Designing a minibinder against muconolactone delta-isomerase

The target is muconolactone delta-isomerase from Chitinophagaceae.

Target sequence: MKKFQAVIHFTMDDSFMNLIPSHRTYINYLINKKIVDSYAVSMESRTVWITINAESKTEADKYLAKSPLYRYWSYHIEELVVYDGQLFRLPTVQYN

Starting binder sequence: SERREGETEEEREEREEIERLEREKAEFRRLYAKLLELVKKIPPDSELAKEAIALLLKQLFNNNLVEEYREMIRRVEAAIQ

A model of the two together, with the target as the first chain:
């Protein structure tokens, strides 16, 4: 299992806006399955960053291709050798 | 749910989970669609329109932001009158 960073630039139209909820449902599914570790969007440059757990770039690409918004995307995928952050440094906490 | 013809077990499980997630967010999806239509009725360069578009783009499947959508809808409806 490797980690990949997708860097995505997108265009928008009315059809894009109508598809956002379906796209978000798909992303949430991938997060719940632990296929996606992080998902971020910036409107400053119309960029999406998605961190993907996969065996290969081809598999990571297959996950991206299933998004309802795929046709709006121009992107590349890079394999990550380091991925770290607060999520990986938090202790396990039991909530009553 | 029954497997559809030609569907693998993995495909059925994916579809069922996506359908479950859609049902859990039905009120959010209704409010999203309503706000998207309402925003078209105000000046697109207005600060209110920019705020509404930012909220639509915030992608709020994380619960409890339904009230932000309700408040934005109220503000946009008031601005239309």
């Amino acid at each position: 299992m490797k980690k990949f960073q997708a860097v995505i630039h997108f265009t928008m139209d009315d059809s894009f806006m109508n598809l956002i909820p379906s796209h978000r449902t798909y992303i949430n599914y991938l997060i719940n399955k632990k296929i996606v570790d992080s998902y971020a969007v910036s409107m400053e440059s119309r960029t999406v960053w998605i961190t993907i757990n996969a065996e290969s770039k081809t598999e990571a690409d297959k996950y991206l291709a299933k998004s309802p918004l795929y046709r709006y995307w121009s992107y590349h995928i890079e394999e990550l050798v380091v991925y770290d952050g607060q999520l990986f440094r938090l202790p396990t906490v039991q909530y009553n | 749910s029954e497997r559809r013809e030609g569907e693998t077990e993995e495909e059925r499980e994916e579809r069922e989970e996506i359908e479950r997630l859609e049902r859990e967010k039905a009120e959010f999806r209704r409010l999203y669609a309503k706000l998207l239509e309402l925003v078209k009725k105000i000046p697109p360069d207005s600060e209110l329109a920019k705020e509404a578009i930012a909220l639509l783009l915030k992608q709020l499947f994380n619960n409890n932001l339904v009230e932000e959508y309700r408040e934005m809808i109220r503000r946009v409806e008031a601005a239309i009158q």

All structures and binding effects described here were computed, and none is an experimental finding.

The first candidate carried Arg12Lys/Lys25Gln/Gln59Ala. The binder's Arg12 and Lys25 had no steady contact with the target, while Gln59, on its second helix, packed against target Arg24 and formed a backbone hydrogen bond with it. This candidate was expected to be a much stronger binder and became the working design. The pose shifted: Gln25 hydrogen-bonded to target Thr25, Ala59 only grazed target Ile20 and Arg24, and binder Leu60 gained packing on target Phe16. Lys12 made no steady contact. A smaller residue at 59 may have let the helix settle differently, but no mutation can be credited individually.

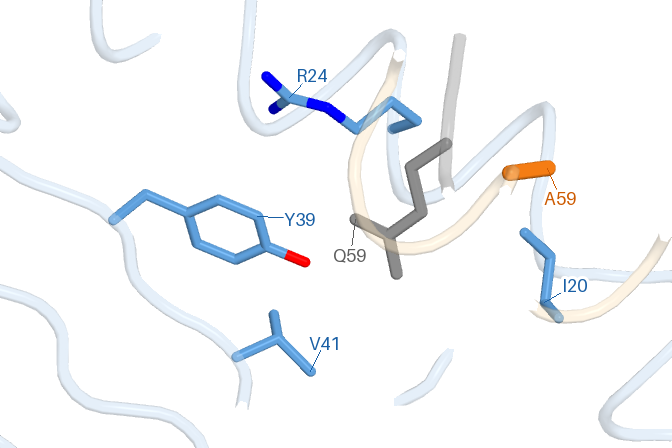
Gln59Ala near target Ile20, Arg24, Tyr39 and Val41, with the old side chain in gray, the new one in orange and target residues in blue. These views use one predicted model apiece and draw its polar contacts as dashes; the text goes by what most predictions agree on, which may be fewer bonds.

Ala59Arg put a long, positive side chain where alanine had lightly brushed target Ile20 and Arg24. The mutation was predicted to be very harmful and was dropped. Arginine packed on both residues, but brought its charge close to that of Arg24. Repulsion probably outweighed the added packing.

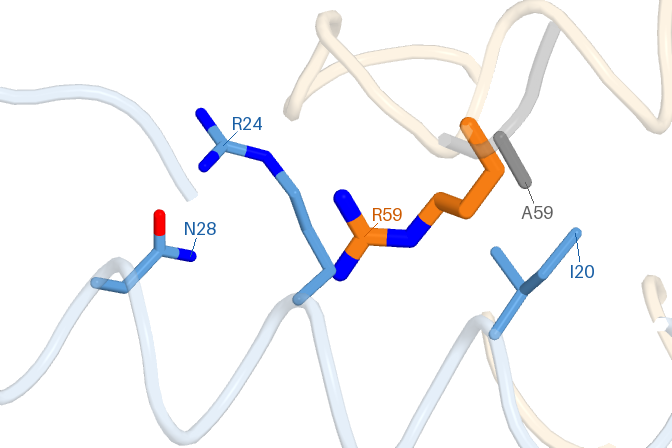
Ala59Arg with target Ile20, Arg24 and Asn28.

Glu17Asp shortened an acidic residue on the binder's first helix that rested on target Tyr29. It was computed to be about neutral and was not kept. Aspartate still packed on the ring, suggesting that this contact did not need the longer chain.

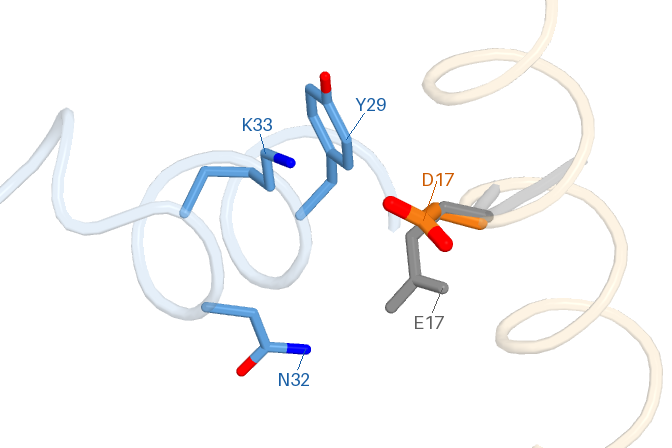
Glu17Asp with target Tyr29, Asn32 and Lys33.

Next came Leu21Thr/Arg29Tyr/Val66Asn. Binder Leu21 packed on target Thr25, Asn28 and Tyr29. Binder Arg29 lay against target Pro21 and hydrogen-bonded to its backbone and to Ser22 and Thr25, whereas Val66 had no steady partner. The set was predicted to destabilize the complex greatly, so the working design stood. The new tyrosine kept most of the arginine's contacts, but Thr21, like Asn66, made no steady ones. Binder Glu14 and Glu17 also came away from target Tyr29. Losing leucine's nonpolar reach plausibly loosened this end of the helix, although that mutation was not tested alone.

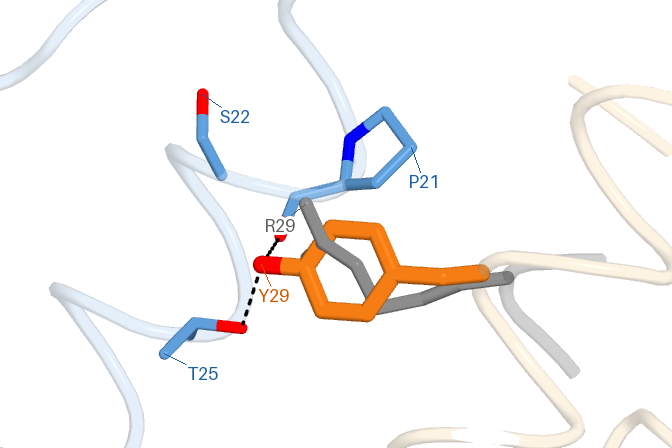
Arg29Tyr with target Pro21, Ser22 and Thr25.

Ala33Tyr placed an aromatic ring at a first-helix position that had no steady target contact. The change was computed to be favorable and was carried forward. Tyr33 packed on target Asn18 and Pro21 and hydrogen-bonded to the Asn18 backbone. Proline offers a good nonpolar surface for an aromatic ring, and tyrosine apparently extended the interface to a patch that alanine could not reach.

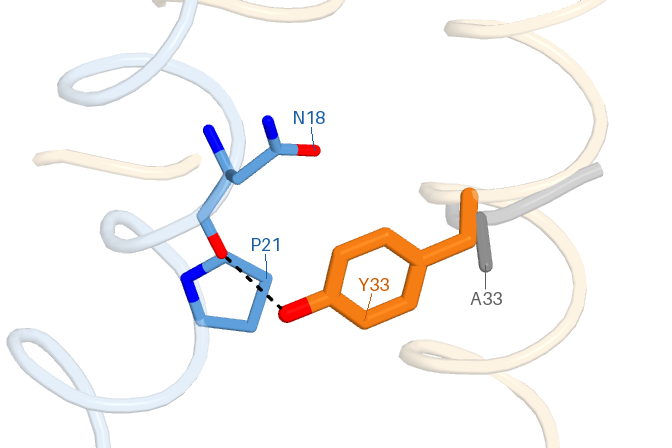
Ala33Tyr with target Asn18 and Pro21.

Leu21Glu/Tyr32Leu/Leu57Tyr altered three of the binder's contact residues. Leu21 lay across target Thr25, Asn28 and Tyr29, Tyr32 packed on target Met17 and Pro21 and hydrogen-bonded to the Met17 backbone, and Leu57 touched target Met12 and Met17. A far weaker binder was expected, and the candidate was discarded. It could not be placed reliably on the target, so its contacts offered no explanation. A charge at a packing position, a lost hydroxyl or a bulky ring among the methionines could each have contributed.

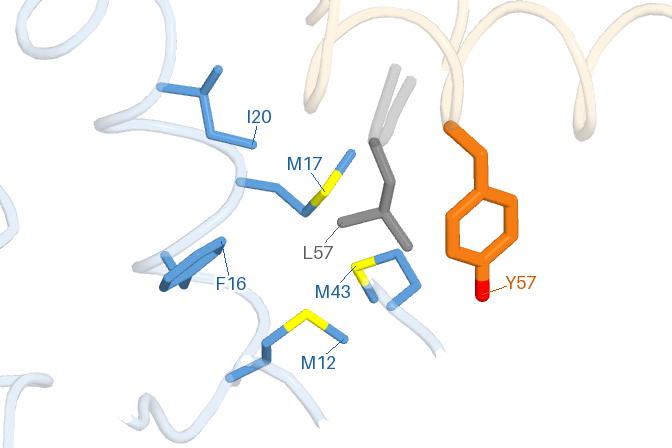
Leu57Tyr with target Met12, Phe16, Met17, Ile20 and Met43.

In Glu17Leu/Tyr32Ser/Leu60Ile, the binder residues replaced were the glutamate on target Tyr29, the tyrosine on target Met17 and Pro21, and Leu60, which packed on target Phe16, Ile20 and Val41 and made a backbone hydrogen bond with Tyr39. The combination was computed to be highly unfavorable and was rejected. In a shifted pose, Ser32 hydrogen-bonded to target Arg24, Leu17 only skimmed target Asn32, and Ile60 had left the nonpolar patch for faint contact with target Arg24 and Asn28. Removing the ring at 32 and changing the branching at 60 may together have unseated the binder.

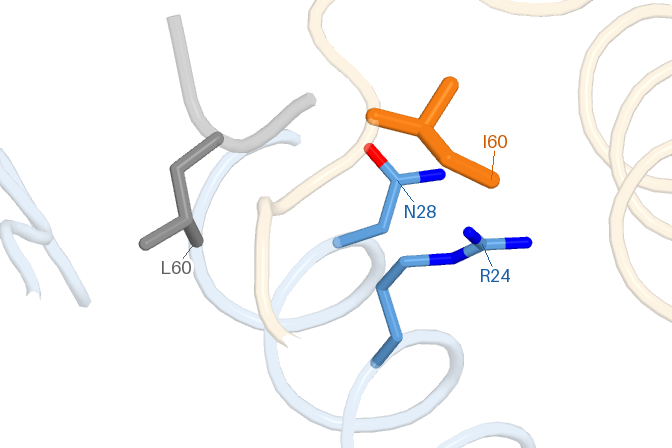
Leu60Ile with target Arg24 and Asn28, the old binder superimposed on the new pose.

Tyr33Lys exchanged the binder ring that covered target Asn18 and Pro21 for a flexible, charged chain. The prediction was a weaker binder, and tyrosine stayed. Like the original alanine, lysine made no steady contact, suggesting that length alone could not replace the ring and its hydroxyl.

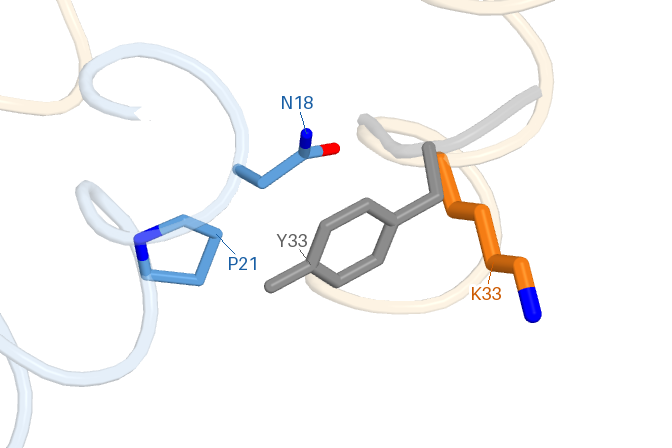
Tyr33Lys with target Asn18 and Pro21.

Glu2Pro changed a loop residue near the binder's amino terminus that had no steady target contact. It was predicted to be harmless, but offered no gain and was left out. Proline also stayed clear of the target, which probably explains the lack of effect.

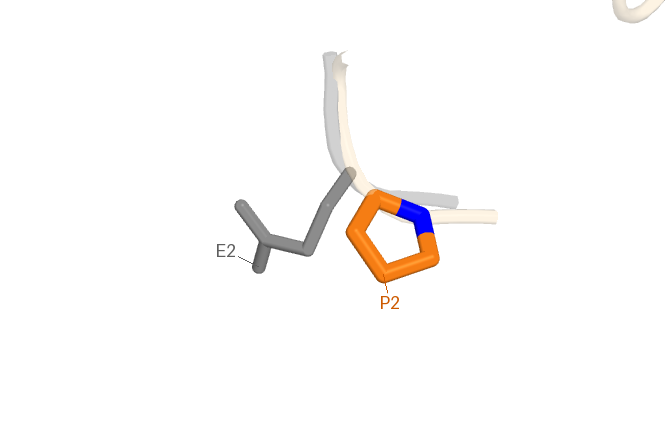
Glu2Pro, with no target residue close enough to be drawn.

Glu14Arg/Ala59Gly/Leu60Glu involved both contacting helices. Binder Glu14 packed on target Tyr29 and formed a salt bridge with target Lys66, Ala59 grazed target Ile20 and Arg24, and Leu60 sat on target Phe16, Ile20 and Val41. These mutations were predicted to destabilize the complex and were not adopted. The pose moved, Arg14 had no steady partner, and Gly59 made only glancing contacts. Glu60 formed a salt bridge with target Arg24 in place of the leucine's packing. That new ion pair apparently could not make up for the combined losses.

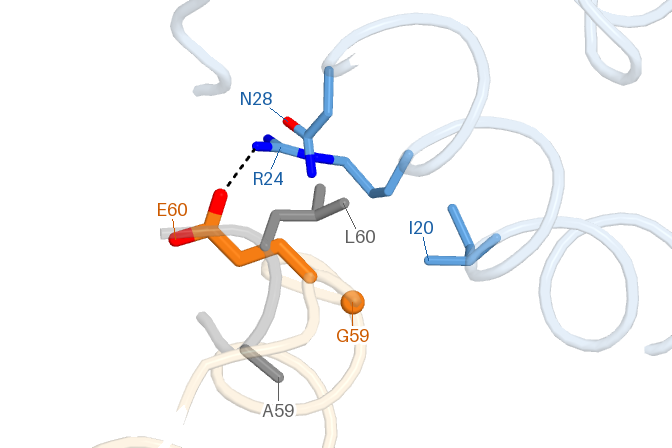
Leu60Glu and Ala59Gly with target Ile20, Arg24 and Asn28, the old binder superimposed on the new pose.

Phe61Val reduced the size of a second-helix residue whose ring packed on target Val41. This was predicted to be helpful, and it joined the working design. Valine kept that contact, added packing on target Tyr39 and made a backbone hydrogen bond with target Arg24. Binder Asn63 also came to rest on Arg24, and binder Tyr32 on target Ile20. The compact side chain probably fitted the target's strands better and allowed its neighbors to approach.

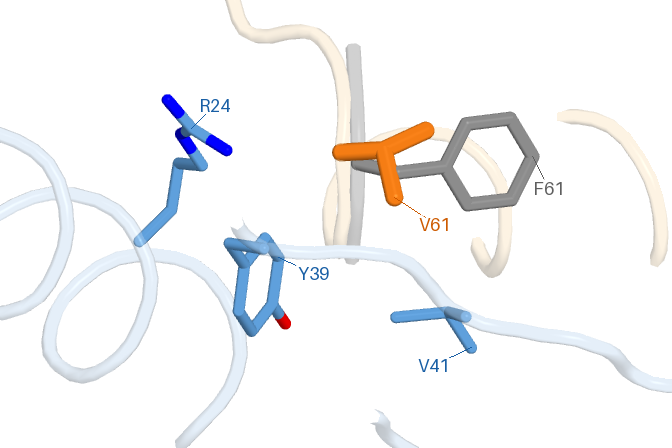
Phe61Val with target Arg24, Tyr39 and Val41.

Ala59Arg was then tried alongside Val61, again replacing the alanine that skimmed target Ile20 and Arg24. It was computed to be unfavorable, and alanine was retained. Arginine packed on both residues with its charge near Arg24, while binder Val61 lost target Tyr39 and binder Tyr32 lost target Ile20. Repulsion and crowding were the likely causes.

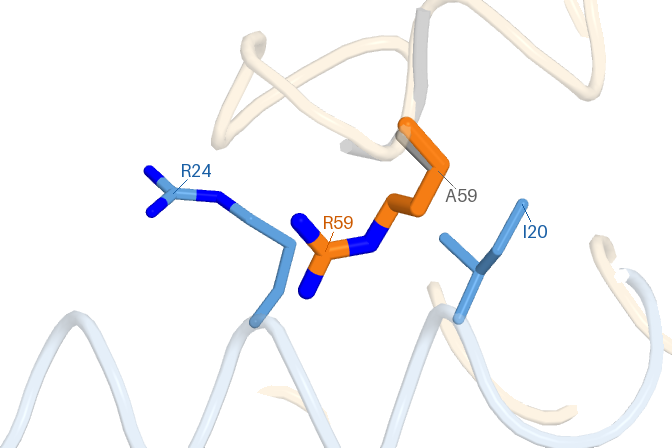
Ala59Arg with target Ile20 and Arg24.

Glu17Asp/Ala59Arg/Asn63Asp combined mutations at the binder's Glu17, on target Tyr29, its Ala59, beside target Ile20 and Arg24, and its loop residue Asn63, which packed on Arg24. The candidate was expected to be a much weaker binder and was set aside. Asp17 kept its packing and Asp63 formed a salt bridge with Arg24, but Arg59 still lay near that same positive charge. The added acid did not rescue the arginine, and the contacts did not explain why the penalty exceeded that of Ala59Arg alone.

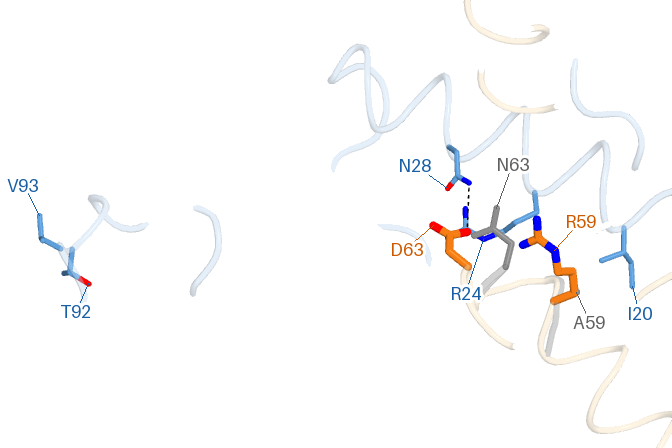
Ala59Arg and Asn63Asp with target Ile20, Arg24, Asn28, Thr92 and Val93.

Gln25Asn/Ala59Arg/Arg70Lys paired the substitution beside target Ile20 and Arg24 with conservative changes at two binder positions that had no steady contact in the working design. Together they were predicted to be harmful, and none was kept. Neither Asn25 nor Lys70 engaged the target. Arg59 again approached Arg24, and binder Arg29 lost its hydrogen bonds to target Pro21 and Thr25. Since Ala59Arg alone gave a similar outcome, it was the probable cause.

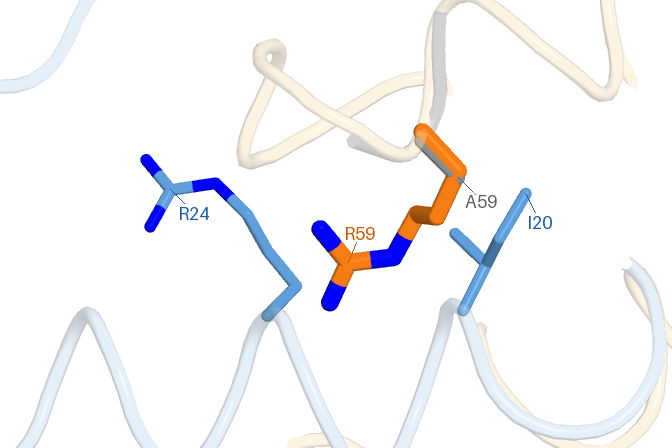
Ala59Arg with target Ile20 and Arg24.

Glu17Asp was tested singly in the current working design, where the glutamate still lay on target Tyr29. The expected binding strength was essentially unchanged, and glutamate remained. Aspartate preserved the packing and added a salt bridge with target Lys33. Exposed ion pairs compete with water and often contribute little, which may be why this one brought no benefit.

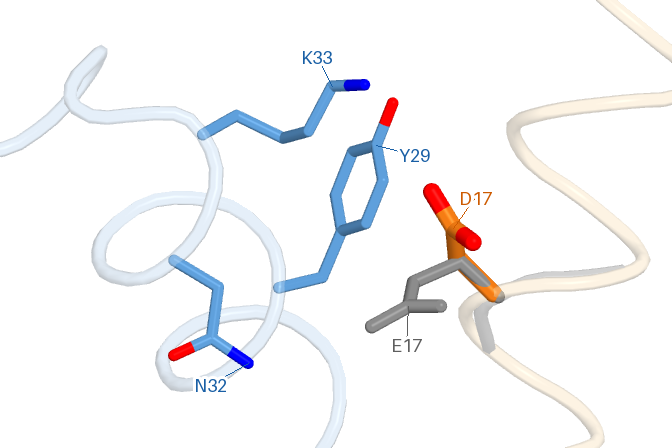
Glu17Asp with target Tyr29, Asn32 and Lys33.

Tyr32His put a smaller, more polar ring where the binder's tyrosine packed on target Met17, Ile20 and Pro21 and hydrogen-bonded to the Met17 backbone. It was predicted to destabilize the complex and was declined. Histidine kept the hydrogen bond and the contacts with Ile20 and Pro21, but lost the packing on Met17, and binder Val61 slipped off target Tyr39. Tyrosine's larger nonpolar surface therefore seemed to matter beyond its hydrogen bond.

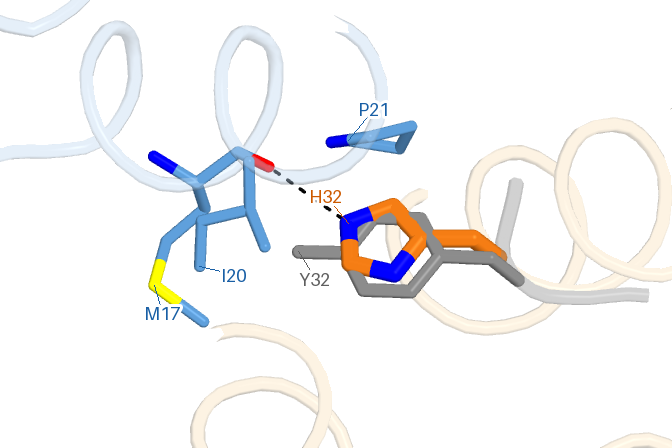
Tyr32His with target Met17, Ile20 and Pro21.

The best design overall was the Phe61Val candidate, carrying Arg12Lys/Lys25Gln/Ala33Tyr/Gln59Ala/Phe61Val. It had a confidently modelled interface and was expected to be a far stronger binder than the starting design.

Final binder sequence: SERREGETEEEKEEREEIERLEREQAEFRRLYYKLLELVKKIPPDSELAKEAIALLLKALVNNNLVEEYREMIRRVEAAIQ

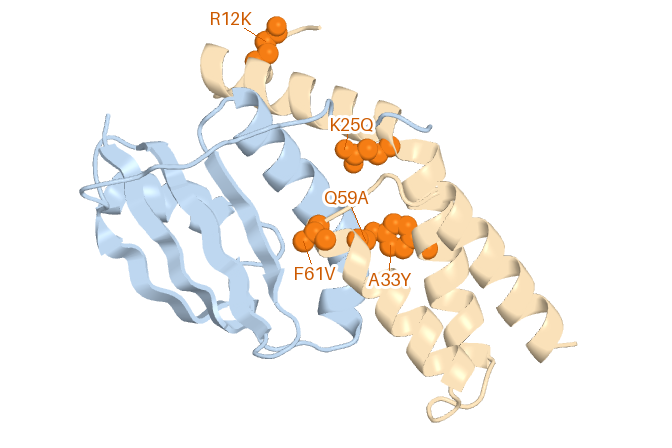
The final complex, with the target in pale blue, the binder in pale orange and side chains that differ from the start as orange spheres.

The predictions favored tyrosines at binder positions 32 and 33, covering the target from Met17 to Pro21 and hydrogen-bonding to its backbone. They also favored a compact valine at 61 against target Tyr39 and Val41, and alanine at 59 beside target Arg24. The best models kept Leu60 on target Phe16, Ile20 and Val41, Leu57 on the target's methionines, Leu21 on target Thr25, Asn28 and Tyr29, Arg29 on target Pro21 and Thr25, and Glu14 paired with target Lys66, although these were only ever changed in combination. Either acidic residue served at 17. The predictions argued against arginine at 59, against histidine at 32 or lysine at 33, and against counting on a new salt bridge to replace well-fitted nonpolar packing.